The target is hydroxymyristoyl-ACP dehydratase from Desulfosarcina.

Target sequence: MWYEMKIRTMPDSTDRVAEATIAPDSPWFDGHFPNQPVLPGIAQLEMVFDLIRRYASRPLRIAEVSRVRFKRMIVPEDRVTIVATPRPANANVYTFRLEKADGLVTTGTMTVETTTEETDN

Starting nanobody, numbered sequentially along its chain: QVQLVEYGGGSVQAGGYLRLSCVASGSTSGISYMGWYRQAPGKERELVASIFTVSLIDYADSVKGRFTISRDNAKNTVYLQMNSLKPEDTAVYYCAAYSRSGGPGFYWGQGTQVTVSS

Folding the sequences together gives this model.
């Protein structure tokens, strides 16, 4: 596992919420960047997807991401809150945000879809 | 499992151009990210350009305006068009992919040498 994620139960909300911390030796920092480790956008999006699929009963894949805005950097050992909210009209579409103590980090929309796992015949 | 094979490396004069390609094979349906990294002798590996899904593109500052990443999902191929090459671009260029198949992981190609002489 390349980071630690703790799910937070929200009984009165459709929000899916988790807290994550990324260790300094995480593979996500490889190549990002010499002498200034910054968590890349790909890692942030993969954490959102991990949160979404944690609640799924079937395998999912990312179909689309849109309206992604990266406002702040995440550095090693930052504590990050991840929030993903399914749209009422289409539960495969999630708005999401990442936050840390000093404010909003990233916002966007992620569309997921179920996949069919195929076995060899 | 994903296998990545790079093509298109070589030697060029400064001011020249090269186009790299990277073909993914195997369990490619789980790939959400493809990118190009480079490593010069004695330096750390660094991101050059990346594409998440089909629409989120990122470039290292040192290559903006000179390099262009693109992706052909039908061929599971990512390209790097490198224009206005400089000696500082000399490195081994690696293709990378992030796939969720069987658990989170980066898959790396073997690398292709790009040498830019002045």
């Amino acid at each position: 596992m390349w980071y630690e994620m703790k799910i937070r139960t929200m009984p009165d909300s459709t929000d899916r919420v988790a807290e994550a911390t990324i260790a300094p030796d995480s593979p996500w920092f490889d190549g990002h960047f010499p002498n200034q480790p910054v968590l890349p956008g790909i890692a942030q999006l993969e954490m959102v997807f991990d949160l979404i699929r944690r609640y799924a009963s079937r395998p999912l894949r990312i179909a689309e991401v849109s309206r992604v805005r990266f406002k702040r950097m995440i550095v090693p050992e930052d504590r990050v809150t991840i929030v993903a909210t399914p749209r009422p009209a289409n539960a495969n579409v999630y708005t999401f945000r990442l936050e840390k103590a000093d404010g909003l980090v990233t916002t966007g929309t992620m569309t997921v879809e179920t996949t069919t796992e195929e076995t060899d015949n | 499992q994903v296998q990545l094979v790079e093509y298109g490396g070589g030697s060029v004069q400064a001011g020249g151009y090269l186009r790299l390609s990277c073909v993914a094979s195997g369990s490619t349906s789980g790939i959400s990210y493809m990118g190009w990294y480079r490593q010069a002798p004695g330096k750390e590996r660094e991101l050059v350009a990346s594409i998440f899904t089909v629409s989120l593109i990122d470039y290292a500052d040192s290559v903006k305006g000179r390099f262009t990443i693109s992706r052909d999902n039908a061929k599971n191929t990512v390209y790097l068009q490198m224009n206005s090459l400089k000696p500082e671009d000399t490195a081994v260029y690696y293709c990378a992919a992030y796939s969720r198949s069987g658990g989170p992981g980066f898959y790396w190609g073997q690398g292709t040498q790009v040498t830019v002489s002045s």

All structures here are computer models, and every effect on binding is an estimate that no experiment has checked.

## Mutant 1: positions 52 and 55

We begin in the nanobody's CDR2, with F to Y at position 52 and S to T at position 55. This mutant is predicted to bind better than the starting design.

F52 lies against the target's I42, L45, E46 and I62, a largely hydrophobic patch with an acid in it. Tyrosine keeps those contacts and adds a hydrogen bond to E46, while T55, like the serine, only grazes the target's V65. Elsewhere, the binder's R100 is no longer close to the like-charged target R53. The hydrogen bond is a plausible source of the gain, though the replacements are not separated. Both carry forward into our reference, the best design so far.

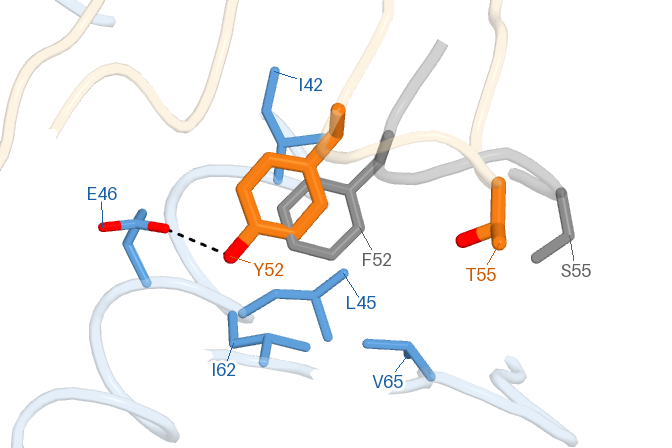
F to Y at position 52 and S to T at position 55, with old side chains in gray, new ones in orange, and target I42, L45, E46, I62 and V65 in blue. Each close-up shows one of several predicted models, with close polar atoms joined by dashes; the text follows the consensus of the predictions, so the two can differ.

## Mutant 2: positions 52 and 100

Next come Y to R at position 52 and, in CDR3, R to Y at position 100. The mutant ranks far worse.

In the reference, R100 forms a salt bridge with the target's E46 and rests against its F49. Tyrosine cannot supply that charge, and arginine at 52 would bring one to a mostly nonpolar patch. Either could hurt, but with no reliable pose we cannot see new contacts.

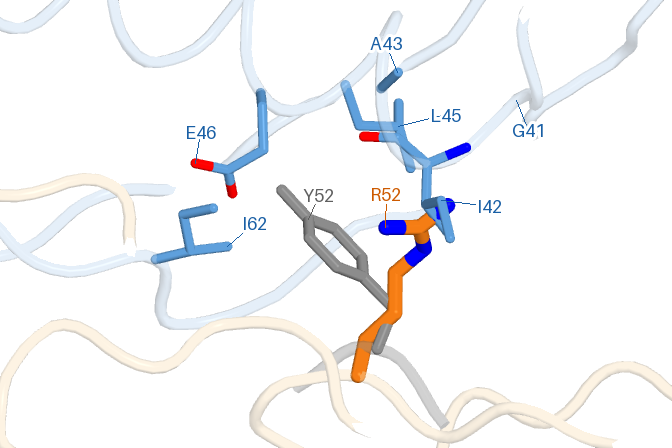
Y to R at position 52, laid onto the reference pose, near target I42, L45, E46 and I62.

## Mutant 3: positions 52 and 102

Now take Y to H at position 52, with G to S at position 102 in CDR3. The pair is computed to be unfavorable, and its placement is uncertain.

Histidine is smaller and more polar than tyrosine, so it may cover the target's I42 and L45 less well. G102 has no consistent target contact to lose, although replacing a glycine can restrict a loop.

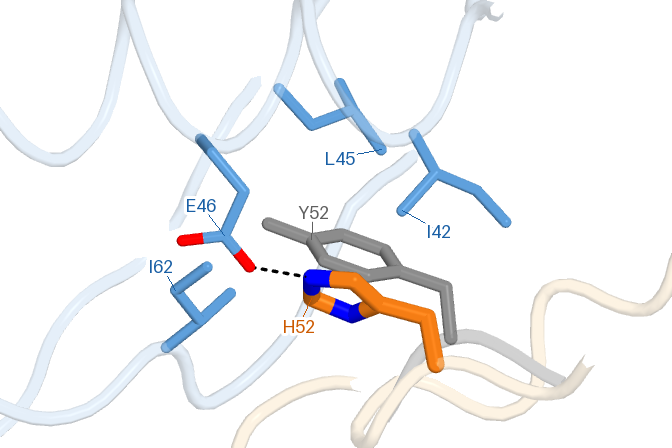
Y to H at position 52, beside target I42, L45, E46 and I62.

## Mutant 4: positions 52 and 106

Here we have Y back to F at position 52, and F to P at position 106 in CDR3. They are predicted to destabilize the complex greatly, and no dependable pose emerges.

The reversion removes the hydroxyl that bonds to the target's E46. Proline removes the ring lying against the target's P27 and W28, and constrains the backbone. Since the starting design accommodates F52, I suspect the proline more.

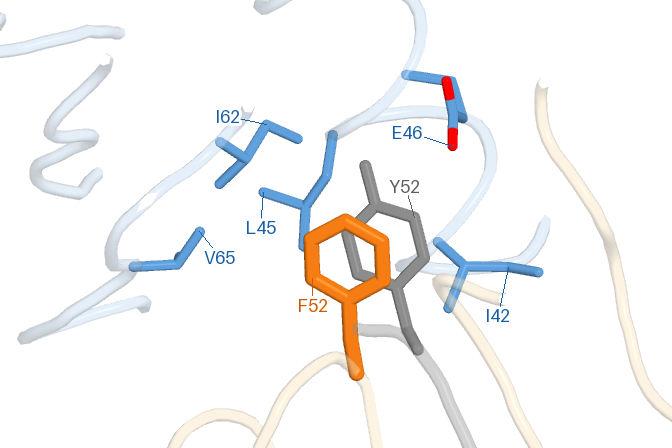
Y to F at position 52, with target I42, L45, E46, I62 and V65.

## Mutant 5: position 52

A single replacement, Y to M at position 52, is predicted to bind worse.

Methionine is hydrophobic, but has neither a flat ring nor a hydroxyl for the target's E46. The model cannot place this mutant with confidence, so we can only infer that hydrophobicity alone is not enough here.

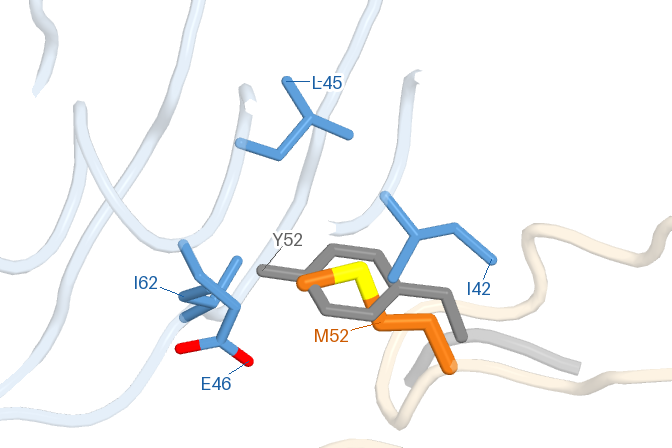
Y to M at position 52, among target I42, L45, E46 and I62.

## Mutant 6: positions 100 and 106

Within CDR3, we combine R to M at position 100 and F to N at position 106. The result is computed to be strongly unfavorable.

Methionine gives up the salt bridge to the target's E46, and asparagine offers a small polar group where the target's P27 and W28 had a hydrophobic partner. Both losses may matter, but the pose is unresolved.

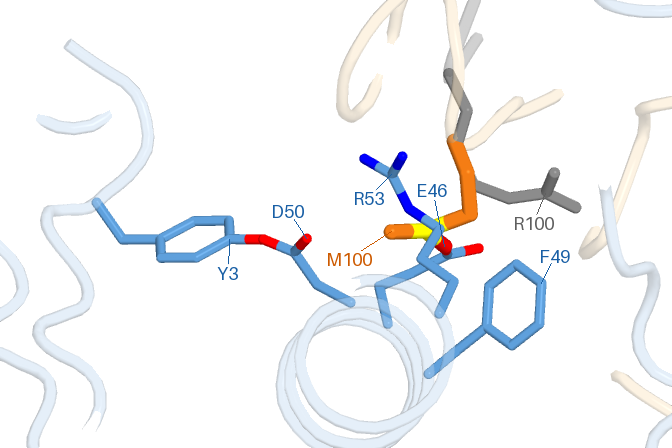
R to M at position 100, near target E46, F49, D50 and R53.

## Mutant 7: position 33

Turning to CDR1, Y to H at position 33 ranks far worse.

The reference tyrosine nestles against the target's W28 and I42. There is no trustworthy pose for histidine, but this replacement comes alone, so the loss belongs to it. Presumably that surface needs a larger, less polar ring.

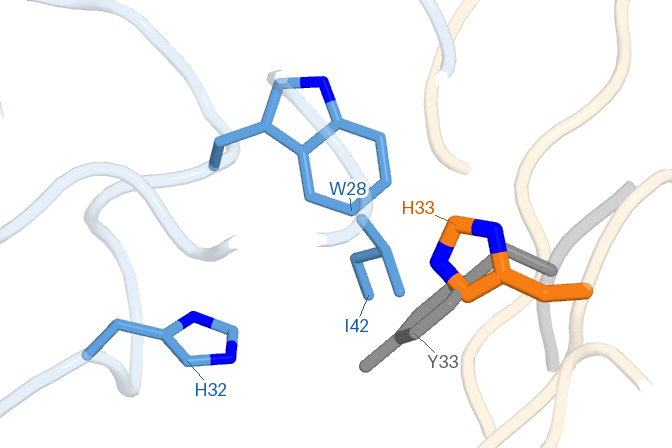
Y to H at position 33, laid onto the reference pose, with target W28, H32 and I42.

## Mutant 8: position 52

Y to P at position 52 is predicted to bind much worse, with no settled placement on the target.

Proline has little of tyrosine's reach across the target's I42, L45 and I62, and cannot donate a hydrogen bond to E46. It may also distort CDR2, which would explain why it fares worse than methionine.

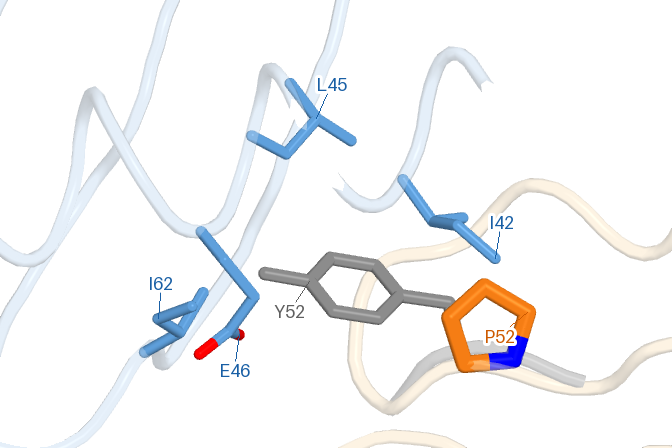
Y to P at position 52, laid onto the reference pose, facing target I42, L45, E46 and I62.

## Mutant 9: positions 54 and 101

Consider V to P at position 54 in CDR2, with S to R at position 101 in CDR3. This mutant ranks about level with the reference, which we keep.

Neither residue at 54 holds a steady target contact. R101 leans on the target's T119, which serine only brushes. Meanwhile, the binder's Y33 loses target W28, its Y98 loses a hydrogen bond to target W2, and its F106 loses target P27. Gains and losses may simply cancel.

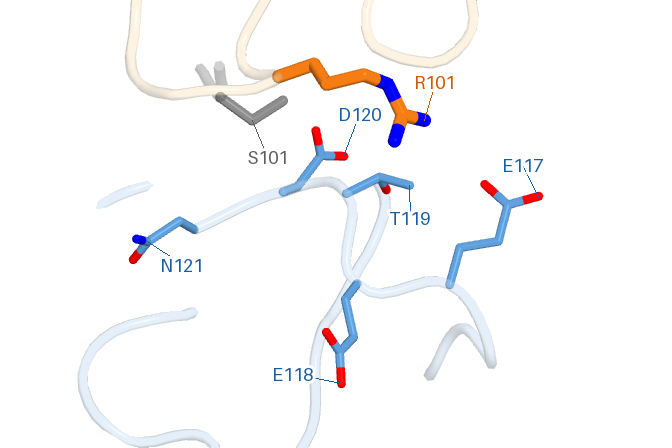
S to R at position 101, beside target residues E117 through N121.

## Mutant 10: position 106

On its own, F to V at position 106 is predicted to destabilize the complex.

Valine remains hydrophobic, but it is short and branches next to the backbone. It may fail to reach the target's W28 as phenylalanine does, though the pose is too uncertain to show this.

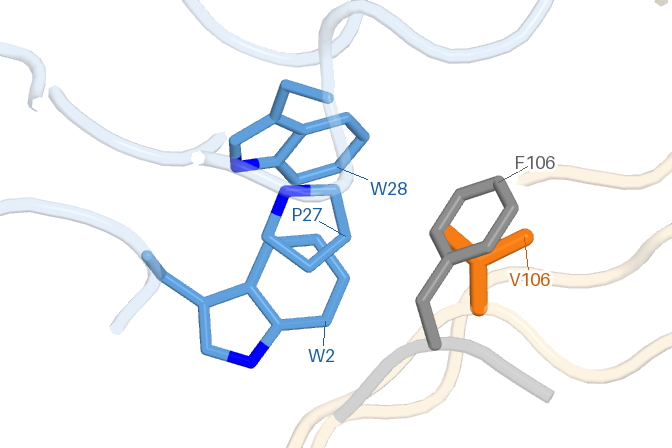
F to V at position 106, with target W2, P27 and W28.

## Mutant 11: positions 32 and 98

We now pair S to T at position 32 in CDR1 with Y to R at position 98 in CDR3. Predicted binding is far worse.

S32 hydrogen-bonds to the target's E46. Y98 touches that acid too, sits against the target's W2 and W28, and hydrogen-bonds to W2. Threonine keeps a hydroxyl, whereas arginine discards the aromatic ring, making it the likelier culprit. No reliable pose is available to check.

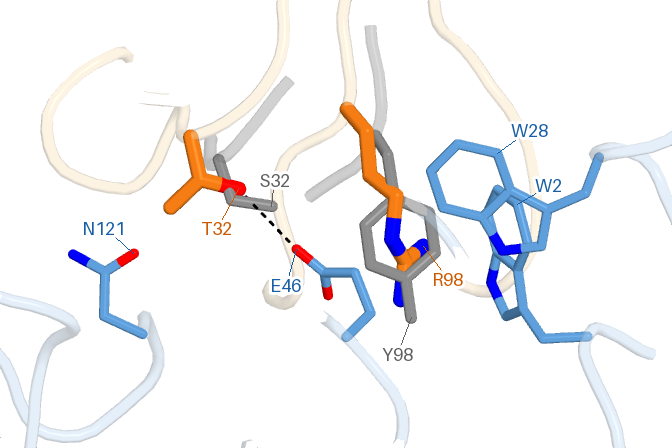
S to T at position 32 and Y to R at position 98, with target W2, W28, E46 and N121.

## Mutant 12: positions 52 and 98

Y to R at position 52, together with Y to G at position 98, is computed to be highly unfavorable.

The binder loses the rings that meet the target's I42 and L45 on one side and its tryptophans on the other, and the model finds no convincing arrangement. Any attraction between arginine and the target's E46 appears insufficient to compensate.

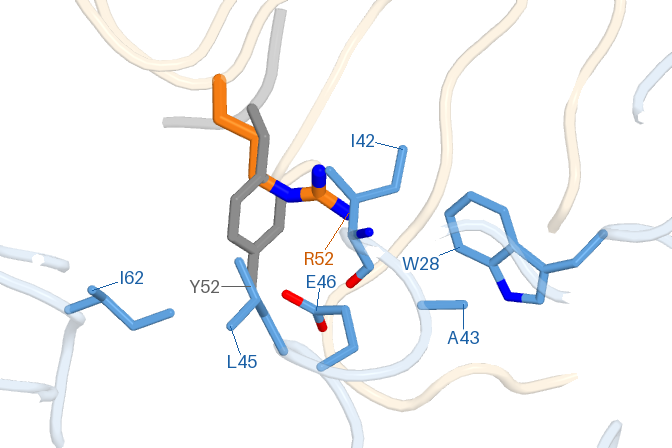
Y to R at position 52, laid onto the reference pose, near target W28, I42, L45, E46 and I62.

## Mutant 13: positions 53 and 106

Next are T to V at position 53 in CDR2 and F to L at position 106. Together they are predicted to stabilize the complex greatly.

V53 keeps threonine's contact with the target's I62, now with a wholly nonpolar side chain. L106 retains the target's W28 but lets go of P27, and the pose shifts. The binder's Y52, L56 and Y98 gain contacts with target V65, V68 and I42, respectively. Its S32 loses the hydrogen bond to target E46, while its Y33 and Y37 part from target W28 and G31.

The nanobody seems to find a better hydrophobic fit, though we cannot credit either replacement alone. Both enter the new reference.

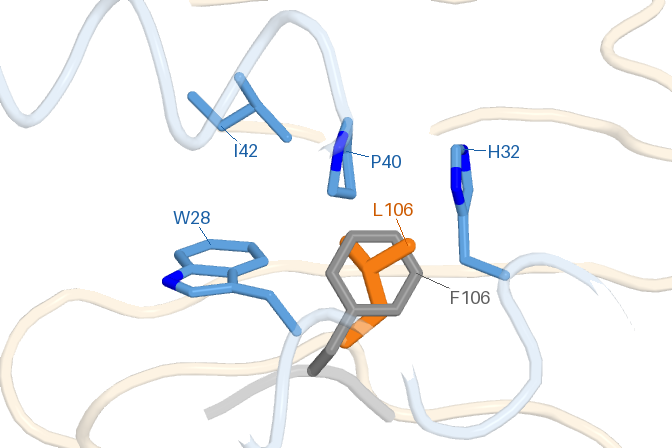
F to L at position 106, with the old binder laid onto the new pose, near target W28, H32, P40 and I42.

## Mutant 14: positions 55 and 100

Against this reference, T to D at position 55 with R to I at position 100 ranks far worse.

In the reference, T55 hydrogen-bonds to the backbone of the target's V65. Aspartate holds no steady contact. I100 lies against the target's F49, D50 and R53, removing the like-charge pairing with R53 but also the salt bridge to E46.

The pose moves again. The binder's S32 and Y52 gain contacts with target E46, but its Y98 loses both a hydrogen bond to that acid and contact with target I42, and its L56 leaves target V68. The new packing apparently cannot repay these losses.

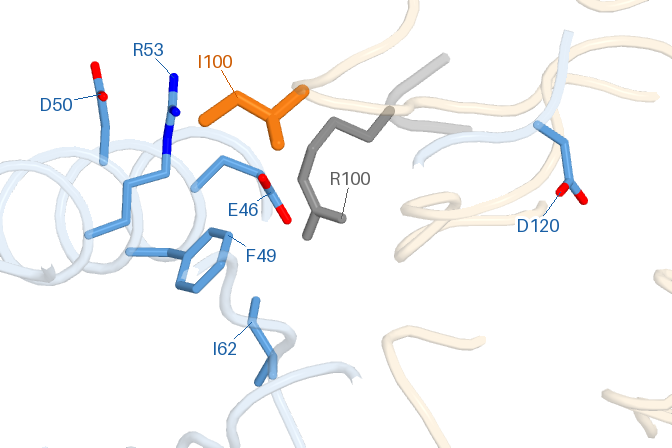
R to I at position 100, with target E46, F49, D50 and R53.

## Mutant 15: positions 55 and 100

At the same sites, we try T to Y at position 55 and R to Q at position 100. This combination is predicted to bind much worse.

Y55 loses threonine's bond to the target's V65 backbone and finds no lasting partner. Q100 still hydrogen-bonds to the target's E46, but lacks the charge and the contact with F49. Both specific interactions probably matter, although their shares are unknown.

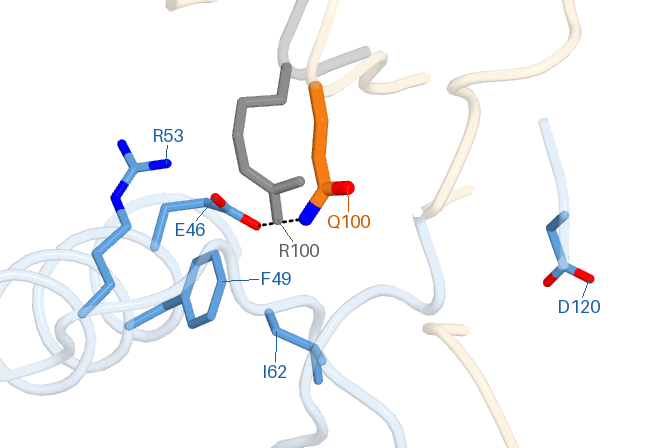
R to Q at position 100, near target E46, F49 and R53.

## Mutant 16: position 54

V to P at position 54, this time alone, is computed to be favorable and is carried forward.

Valine has no steady target contact, and proline only skims the target's A63, so contacts explain little. Proline may stiffen CDR2 in a useful shape. Mutant 9 includes it without a gain, but with another replacement and an earlier reference.

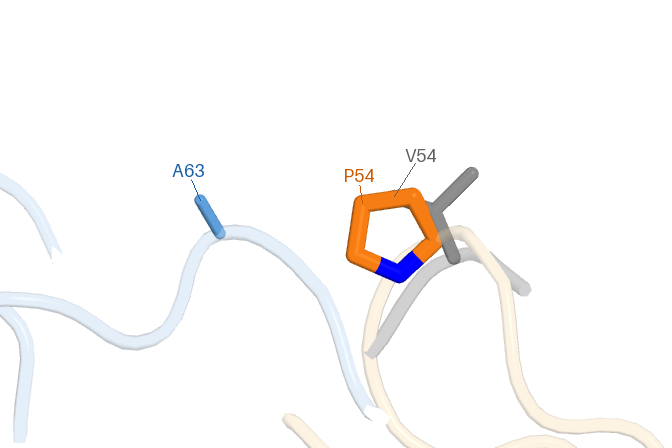
V to P at position 54, next to target A63.

## What this target wants

Mutant 16 is the best design overall, carrying Y52, V53, P54, T55 and L106. It ranks far better than the start, and its predicted interface is moderately confident.

Final nanobody: QVQLVEYGGGSVQAGGYLRLSCVASGSTSGISYMGWYRQAPGKERELVASIYVPTLIDYADSVKGRFTISRDNAKNTVYLQMNSLKPEDTAVYYCAAYSRSGGPGLYWGQGTQVTVSS

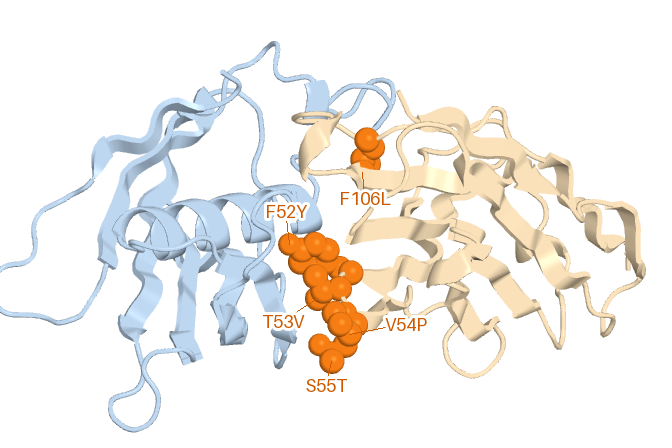
The whole final complex, with the target in pale blue, the binder in pale orange and side chains that differ from the start as orange spheres.

The predictions favor tyrosines at binder positions 33, 52 and 98, gathered around the target's I42, with Y52 and Y98 also hydrogen-bonding to its E46. They favor arginine at 100 for a salt bridge to that acid, despite the nearby target R53, and threonine at 55 for the target's V65 backbone. The evidence for 55, 98 and 100 comes only from paired replacements.

Leucine at 106, against the target's W28, is favored together with valine at 53, and proline at 54 helps in that setting. The binder's framework residues Y37, R45 and W108 meet the target loop from D30 to P34, but are never varied.

The predictions argue against histidine at 33, methionine or proline at 52, and valine at 106, each tested alone. More tentatively, they discourage giving up the ring at 98, the small hydroxyl side chain at 55 or the positive charge at 100.